A binder for this site on a membrane dipeptidase from Pseudomonadota has to satisfy several kinds of chemistry at once. A target strand offers backbone hydrogen bonds, the helices around it present nonpolar side chains, and both acidic and basic residues lie close by. Every structure and outcome described here is a computational prediction, and none comes from a measurement.

Target sequence: MRIEFGRVHALIAREQLTVITSSASLKANESAGPSAIIASEGGDFLEGQLDRVNEAYTQHQLRHLQLVHYRINELGDIQTEPPQHGGLTDFGAQVVRRCNDLGIVVDVAHGTFDLVKRAAPVSSKPLVLSHTALSAHPGARSRLISPDHARAVVDTGGVIGIWPSSGTFRDLQGMAEGVKRMADLVGVDHVGMGTDMLGFISPPVFTHYGQLPDFANQLLAAGFSNEETGKILAGNYRRVFEASVG

Starting binder: MKKKKSKEPLEIFLSIKVDSNDGSTVELIIANVLSPEKIDKMSDEELDKYFENMIEKLVRIMRKAGEMDEEELKEFRKSLEKMVKLFKKFLN

Here is the predicted structure of the unmutated complex.
């Protein structure tokens, strides 16, 4: 249990990174350069125990929690498996509220529409859906999201990250057009870049951060201003981080 | 002649995965923000040093995370240098 966070803390110590735990710490560390926000993909480590959210927050400085990942867990269902819970569970709802109270960003990536549909009214803070893309009619086991799914996230003030999946987009231009389609639906203040680069089963169109300037140019070519491009690449996540964490 | 200061911060958010023994994934979101107010108070020399230190630290972090081989790290460094160069153009 402590070991899950031990490797990240060892890296932080070795590289002498400051851990960002609030808006104030983010601002205070501007002159120091790169700092670290600690995140988790999946709430499986909670093992159904609500107080372990508090443990992760206080002992491991966790500030971003994705509720589900590759397996249905005690928090809820995932898009890629037949549902077992009907979406977000009562325990999952307690976790969302606890994250809101403590100051942890709640991330609903991998969750079914039914999970997000319950999580949105439960959350007192903006949700993040860190990596997906828009589809008018997603299949039963698709990682893509419908317009109603997207609106549920955005109604919280949230942000949806557009992923670099080669199964979804042919190239960086296609990915930028995917950002544009989502922004046309929900507004540019609610769309971001969702890099899940090492979690893809097929090769992504965006394979490492060395391609970031090329992607930025494709966003400009798709019609976004410099300001809007900055929001998509970074500023929209910062807004949600500050609103959730405080 | 026009002299415009950027109203935009320099913002970088990068996600790296750090494996967990229990099968869950822990991530670091590497954040670097430099506000327009801070930029306005820095000399050109201070900005150059800031960017050199930022790039060096980001490259070190990515190397230690084990996500990139040495050729990818060279490309990553060049990309960061290009982004800084573009950003500096917006300050003028």
């Amino acid at each position: 249990m402590r070991i899950e966070f031990g490797r990240v803390h060892a890296l932080i110590a070795r590289e002498q990174l400051t851990v960002i735990t609030s808006s104030a710490s983010l601002k205070a560390n501007e002159s120091a350069g790169p700092s670290a926000i600690i995140a988790s993909e999946g709430g499986d480590f909670l093992e159904g125990q609500l107080d372990r959210v508090n443990e992760a927050y206080t002992q491991h400085q966790l500030r971003h929690l994705q509720l589900v990942h590759y397996r249905i867990n005690e928090l809820g269902d995932i898009q890629t498996e037949p549902p077992q819970h009907g979406g977000l569970t009562d325990f999952g709802a307690q976790v969302v509220r606890r994250c809101n109270d403590l100051g942890i960003v709640v991330d609903v990536a991998h969750g079914t529409f039914d999970l997000v549909k319950r999580a949105a009214p439960v959350s007192s803070k903006p949700l993040v859906l860190s990596h997906t893309a828009l589809s008018a009619h997603p299949g039963a086991r698709s990682r893509l999201i419908s317009p109603d799914h997207a609106r549920a996230v955005v109604d919280t003030g949230g942000v949806i990250g557009i992923w670099p999946s080669s199964g979804t987009f042919r190239d960086l231009q296609g990915m930028a057009e995917g950002v544009k389609r989502m922004a046309d639906l929900v507004g540019v203040d609610h769309v971001g870049m969702g890099t899940d680069m090492l979690g893809f089963i097929s090769p992504p169109v965006f394979t490492h951060y060395g391609q970031l300037p090329d992607f930025a140019n494709q966003l400009l070519a798709a019609g976004f201003s410099n300001e809007e491009t900055g929001k998509i690449l970074a500023g929209n996540y910062r807004r949600v981080f500050e609103a959730s964490v405080g | 002649m026009k002299k415009k200061k950027s109203k935009e911060p320099l913002e970088i958010f990068l996600s790296i995965k750090v494996d967990s023994n229990d099968g869950s994934t822990v991530e670091l979101i590497i954040a670097n923000v430099l506000s327009p107010e801070k930029i306005d108070k820095m000399s050109d020399e201070e900005l150059d040093k800031y960017f050199e230190n930022m790039i060096e630290k980001l490259v070190r972090i990515m190397r230690k995370a084990g996500e990139m081989d040495e050729e990818e790290l060279k490309e990553f460094r060049k990309s960061l240098e290009k982004m800084v160069k573009l950003f500096k153009k917006f300050l003028n």

The 92-residue minibinder meets the target with two strands and parts of its helices, and its second strand pairs with the target's backbone from Ser35 to Glu41. Each variant is made from, and compared with, the working design, meaning the best one so far. All substitutions are in the binder.

## Glu8Asp/Ser79Asn

Binder Glu8, in a loop, lies against the similarly charged target Glu227. Ser79, in the binder's third helix, hydrogen-bonds to the backbone of target Gly210 and touches target Pro213.

The modelled interface deteriorates, and the starting design stays. Asp8 hardly reaches target Glu227, while Asn79 keeps the hydrogen bond but loses target Pro213. Looser packing at either position may be responsible.

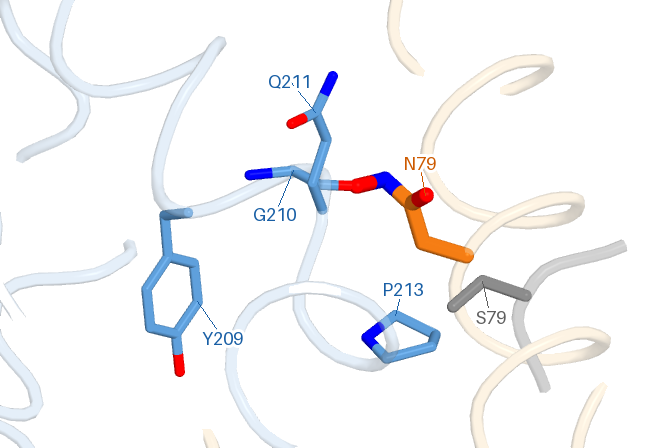
Ser79Asn beside target Gly210 and Pro213, with the old side chain in gray, the new one in orange and target residues in blue. Here and below, any dashes link polar atoms that lie close in one sampled model; some don't hold up in repeat predictions, and the text doesn't count them.

## Ser20Glu/Val26Thr

Ser20, in the binder's first strand, only grazes target Glu4. Val26, in the second, rests on target Phe5 and Val8.

This pair is expected to help and enters the working design. Glu20 lies against target Phe5 and Arg7 and hydrogen-bonds to the backbone of target Gly6, Arg7 and Val8, while Thr26 keeps valine's partners. A target helix begins here, and its free amide groups suit a carboxylate. Helix capping is thus a likely explanation, although neither substitution is tested alone.

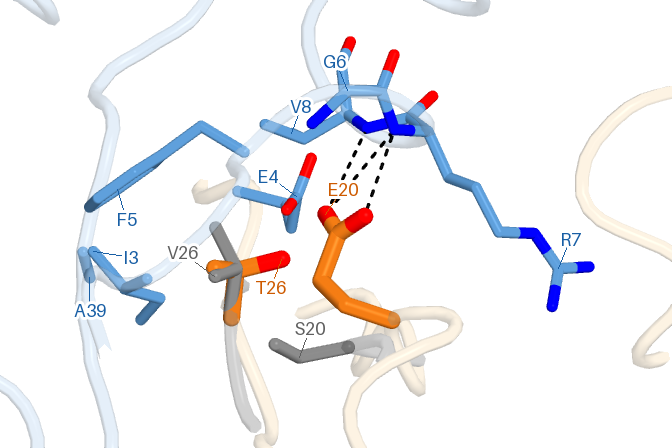
Ser20Glu and Val26Thr with target residues Ile3 through Val8 and Ala39.

## Ser15Asp/Ser79Ala

The backbone of binder Ser15, in the first strand, hydrogen-bonds to target Tyr209. Binder Ser79 now bonds to that tyrosine's backbone and touches target Gly210 and Pro213.

The modelled interface is essentially unchanged, so neither substitution is kept. Asp15 adds hydrogen bonds to target Thr195 and Tyr209, whereas Ala79 retains its packing but has no hydroxyl to bond with. The gain and loss may cancel.

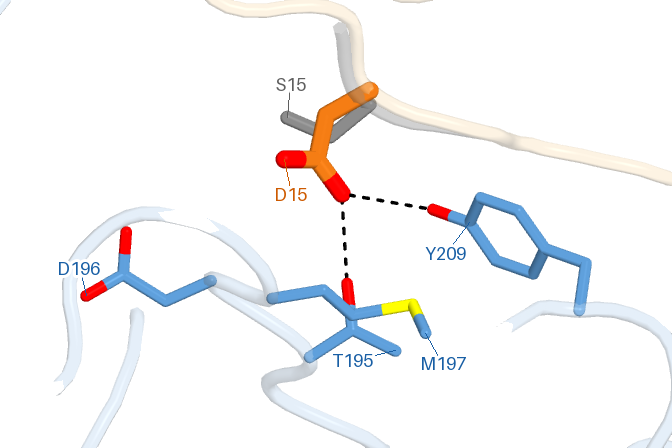
Ser15Asp near target Thr195, Asp196 and Tyr209.

## Ser15Pro/Phe90Leu

Binder Ser15 meets target Tyr209 through its backbone, and Phe90, late in the binder's third helix, leans on target Asn226.

The modelled interface improves, and both substitutions carry forward. Each new residue keeps its predecessor's contact, and the second strand gains packing against target Ala39 and Glu41. Proline can still accept a backbone hydrogen bond and may hold the chain in a suitable shape, but Leu90 could also contribute.

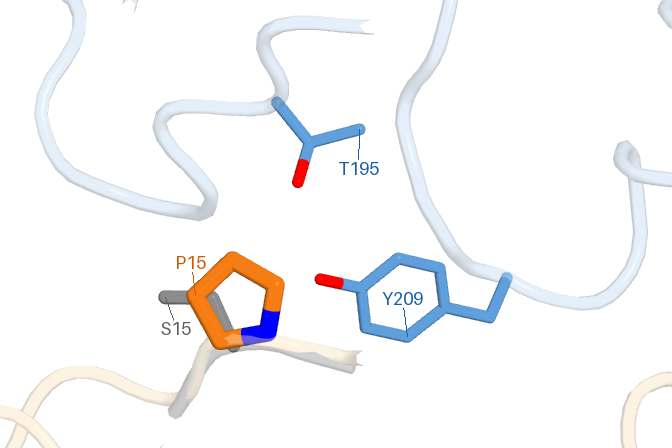
Ser15Pro next to target Thr195 and Tyr209.

## Thr25Ile/Leu86Trp

Thr25, in the binder's second strand, brushes target Ser40 and Glu41. Leu86, in its third helix, has no consistent partner on the target.

Together these substitutions are expected to hurt, and they are dropped. Ile25 gains packing and a backbone hydrogen bond with target Glu41, and Trp86 just reaches target Thr229. Binder Met83 loses target Pro213, so the bulky tryptophan may disturb how the helix sits.

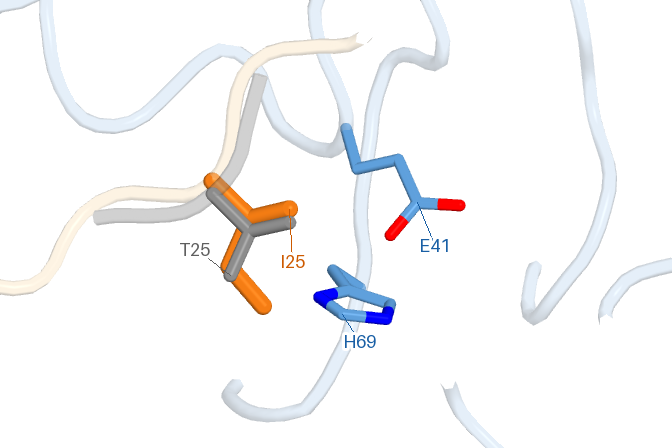
Thr25Ile alongside target Glu41 and His69.

## Ile12Ser/Thr25His

Both binder positions make only marginal contact: Ile12, in the first strand, with target Ala234, and Thr25 with target Ser40 and Glu41.

The modelled interface deteriorates, leaving the working design as it is. His25 pairs with the backbone of target Glu41 and touches target His69, but binder Lys17 loses its packing against target Asp196. Serine may also support the strand less well than isoleucine. The contacts do not settle the cause.

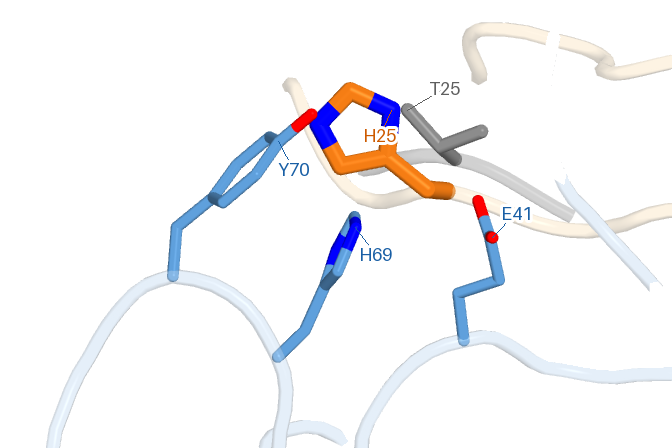
Thr25His with target Glu41, His69 and Tyr70.

## Leu14Lys/Lys38Arg

Binder Leu14, in the first strand, sits against target Tyr209. Lys38, in the binder's first helix, skims target Glu30 and Ser31.

This variant is expected to hurt greatly and is discarded. The prediction cannot place the binder reliably, so no new contacts can be read. Putting a charge where leucine meets an aromatic ring seems a likelier cause than the conservative arginine substitution.

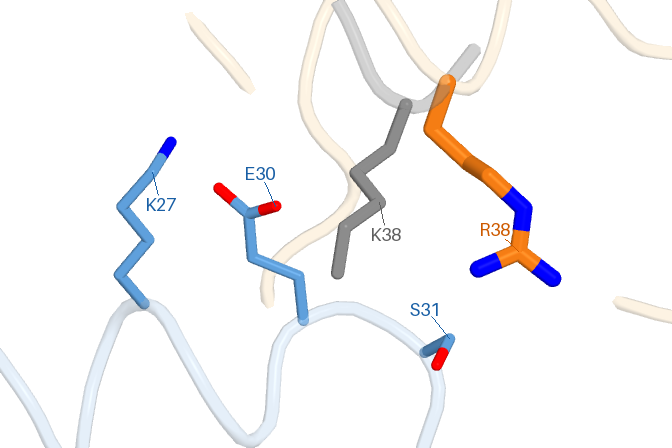
Lys38Arg near target Lys27, Glu30 and Ser31.

## Pro15Asn/Asp19Ile/Ala31Val/Val33Thr

In the binder's first strand, the backbones of Pro15 and Asp19 bond to target Tyr209 and Arg7, respectively. In its second, Ala31 pairs with target Ser35 and touches target Ile37, while Val33 contacts target Leu26 and Arg238.

The modelled interface deteriorates, and none of the four is retained. Asn15 loses the bond to target Tyr209, Ile19 keeps its backbone bond, and Val31 adds target Leu26. Thr33 gives up valine's packing for contact with target Glu30 and hydrogen bonds to target Ser31 and Arg238. The losses at positions 15 and 33 plausibly outweigh the gains.

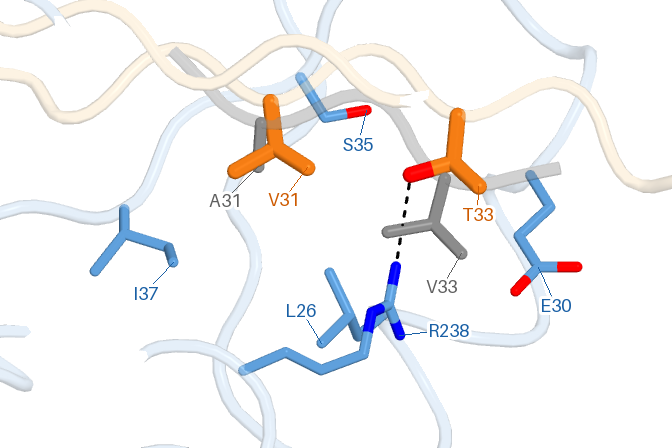
Ala31Val and Val33Thr among target Leu26, Glu30, Ser35, Ile37 and Arg238.

## Asp22Gly/Asn32Phe

Asp22, in the loop between the binder's strands, is near the like charge of target Glu4. Binder Asn32, in the second strand, lies against target Gly33 and Pro34.

Here the modelled interface deteriorates sharply, and the pair is rejected. Neither new residue holds a lasting target contact, and binder Ala31 and Val33 lose target Ile37 and Arg238, respectively. Phenylalanine may unsettle this end of the strand, and glycine may loosen the loop.

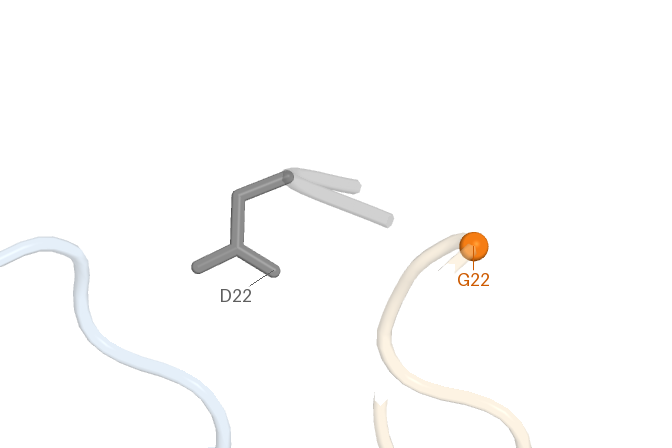
Asp22Gly, with the old binder laid onto the new pose and no target residue close enough to draw.

## Phe13Val/Pro15Leu

Phe13, in the binder's first strand, nestles among target Ile37, Ala234, Tyr237 and Arg238. Binder Pro15 has its backbone bond to target Tyr209.

The combination is expected to hurt severely and is not kept. Leu15 preserves the bond, but Val13 reaches only target Ala234, and the second strand loses packing too. Valine is probably too small to fill the ring's space, though removing proline may add to the cost.

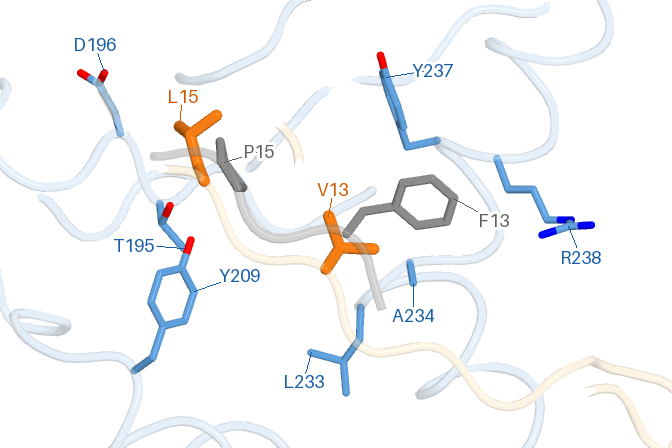
Phe13Val and Pro15Leu with target Tyr209, Ala234, Tyr237 and Arg238.

## Glu8Gln/Asn21Asp/Thr25Ile/Glu75Phe

Binder Glu8 adjoins the acidic target Glu227, and binder Asn21, in the loop between the strands, touches target Arg7. Binder Thr25 grazes target Ser40 and Glu41, while Glu75, in the binder's third helix, touches and hydrogen-bonds to target His208.

The modelled interface improves, making this the working design. Gln8 keeps its contact without the like charge, and Asp21 forms a salt bridge with target Arg7. Ile25 gains packing and backbone pairing with target Glu41, and Phe75 covers target His208 and Gly210. Better charge matching is a plausible contributor. Ile25 also appears in the unfavorable pairing with Trp86, so its own effect remains uncertain.

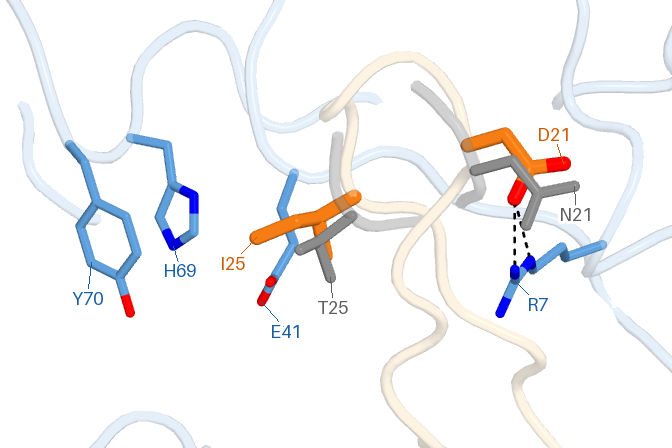
Asn21Asp and Thr25Ile with target Arg7, Glu41, His69 and Tyr70.

## Phe13Lys/Tyr50Ser/Lys57Met/Ile61Tyr

Binder Phe13 fills the space by target Ile37 and Tyr237. Along the binder's second helix, Tyr50 bonds to the backbone of target Glu30, Lys57 bonds to that of target Ala32 and Pro34, and Ile61 touches target Glu15 and Leu17.

These substitutions are expected to hurt badly, and all are dropped. No dependable binding arrangement emerges. Burying a charge in place of the ring could explain this, as could losing the helix's hydrogen bonds to the target.

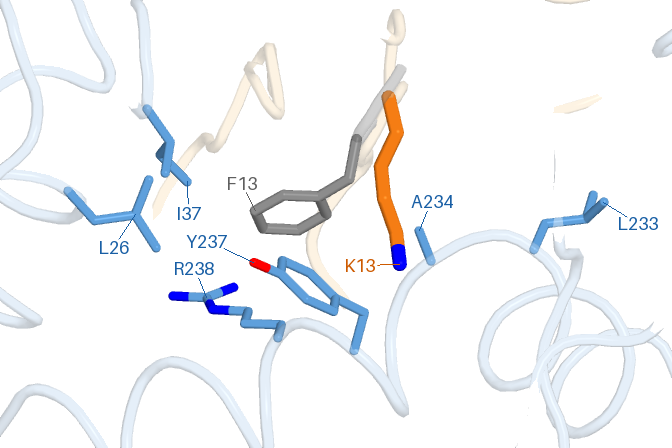
Phe13Lys, with the variant laid onto the earlier design's pose, among target Ile37, Ala234, Tyr237 and Arg238.

## Glu27Lys/Lys64Ser/Glu67Gln/Phe75Glu

Binder Glu27, in the second strand, pairs with target Ala39 but sits against the acidic target Glu41. The binder's Lys64, in the second helix, touches target Glu15, its loop residue Glu67 touches target Leu198, and its Phe75 covers target His208 and Gly210.

The modelled interface stays about level, and the working design stands. Lys27 forms salt bridges with target Glu41 and Asp196, Ser64 hydrogen-bonds to target Arg14 and Glu15, and Gln67 keeps its contact. Glu75 loses most of the ring's packing, which may offset those polar gains.

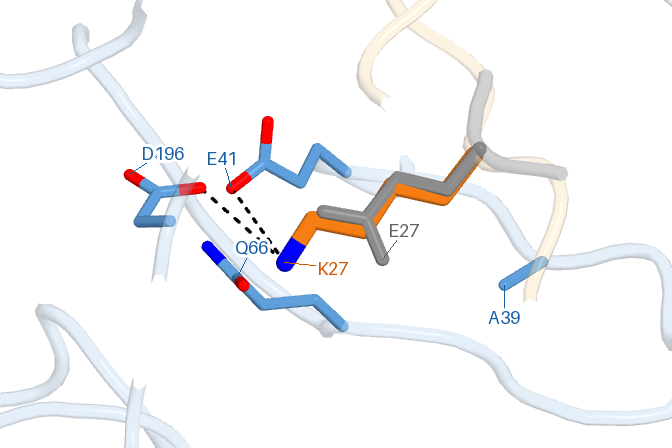
Glu27Lys beside target Ala39, Glu41 and Asp196.

## Glu11Gln/Asp19Ile

In the binder's first strand, Glu11 makes a salt bridge with target Arg238, and Asp19 now scarcely meets target Arg7.

The pair is expected neither to help nor to hurt and is not adopted. Gln11 hydrogen-bonds to the same arginine and touches target Ala234, while Ile19 remains peripheral. A neutral polar partner appears sufficient at position 11.

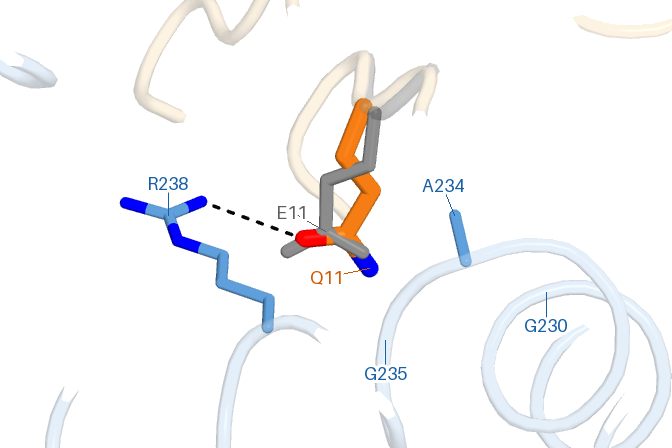
Glu11Gln near target Ala234 and Arg238.

## Leu28Arg/Lys64Glu

Leu28, in the binder's second strand, is surrounded by target Leu11, Ile12, Leu17 and Ala36. Binder Lys64 rests against target Glu15.

The modelled interface deteriorates greatly, so the variant is set aside. The binder shifts, leaving Arg28 only glancing contact with target Val8, Ile37 and Ala39. Glu64 gains a salt bridge with target Arg14 but lies near the like charge of target Glu15. Most likely the nonpolar cluster cannot accommodate arginine.

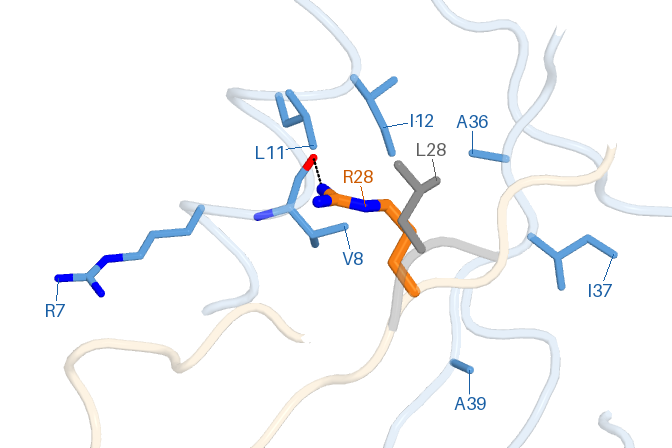
Leu28Arg with target Val8, Leu11, Ile12, Ile37 and Ala39.

## Ile29Ser/Asn32Tyr

Binder Ile29, in the second strand, pairs with target Ile37 and sets its side chain against target Ile37, Ala39 and His64. Binder Asn32 contacts target Gly33 and Pro34.

This pair is expected to hurt substantially and is discarded. Ser29 keeps only the backbone bond, whereas Tyr32 retains asparagine's partners. Lost nonpolar packing is the likelier cause, although both variants with an aromatic residue at position 32 fare very poorly.

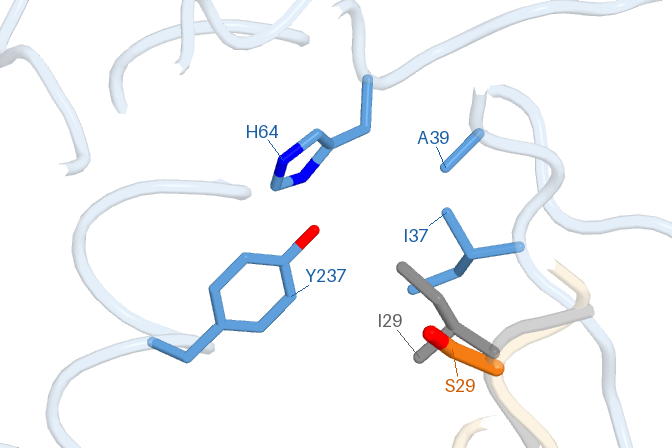
Ile29Ser among target Ile37, Ala39, His64 and Tyr237.

## Glu27Asp/Val33Ala

Binder Glu27 pairs with target Ala39 and abuts target Glu41. Binder Val33 touches target Leu26, Glu30 and Arg238.

With both side chains shortened, the modelled interface deteriorates steeply, and neither substitution is kept. Asp27 has the same contacts as glutamate, including the like charge, while Ala33 retains only target Leu26. This points to lost packing at position 33, without excluding a cost from aspartate.

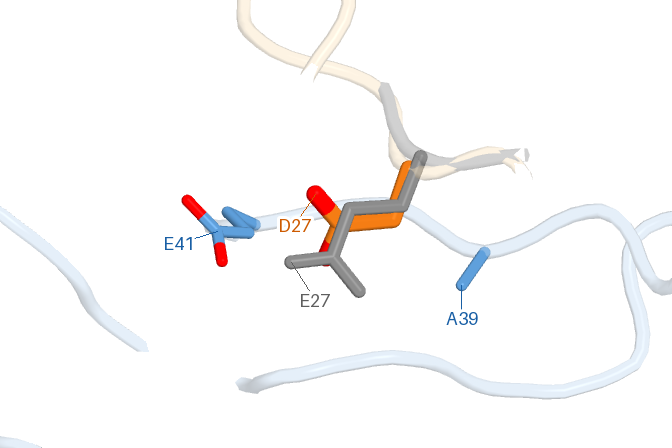
Glu27Asp next to target Ala39 and Glu41.

## What the target asks of a binder

The best design carries Glu8Gln/Ser15Pro/Ser20Glu/Asn21Asp/Thr25Ile/Val26Thr/Glu75Phe/Phe90Leu. Its modelled interface improves greatly on the start and is predicted with confidence.

Final sequence: MKKKKSKQPLEIFLPIKVDEDDGSITELIIANVLSPEKIDKMSDEELDKYFENMIEKLVRIMRKAGEMDEEELKFFRKSLEKMVKLFKKLLN

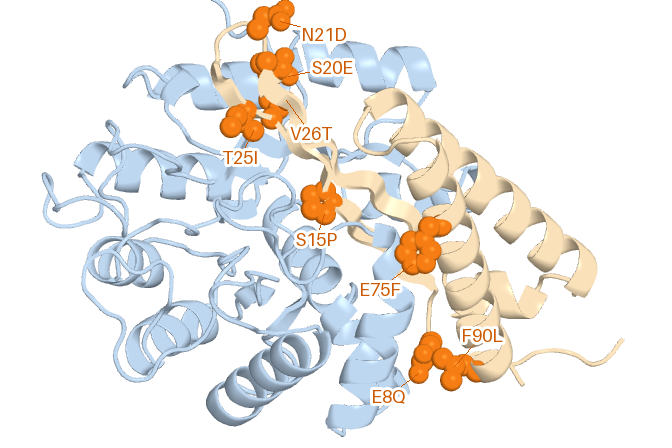
The whole final complex, with the target in pale blue, the binder in pale orange and side chains that differ from the start as orange spheres.

The predictions favor a binder strand paired with target Ser35 through Glu41 and supported by well-fitted nonpolar side chains. On the binder, these are an aromatic ring at position 13, leucines at 14 and 28, isoleucine at 29 and valine at 33. Because substitutions always come in groups, each assignment is an inference.

Around that core, the favored binder has Glu20 capping the target helix that begins at Gly6, Asp21 facing target Arg7, and neutral Gln8 beside target Glu227. Binder Pro15 and Phe75 also belong to favorable combinations. Salt bridges are no guarantee of a predicted gain, since variants that add them at position 27 or remove one at 11 come out about even.

The predictions argue against shrinking the core side chains or giving them a charge, and they suggest caution with aromatic bulk at binder positions 32 and 86.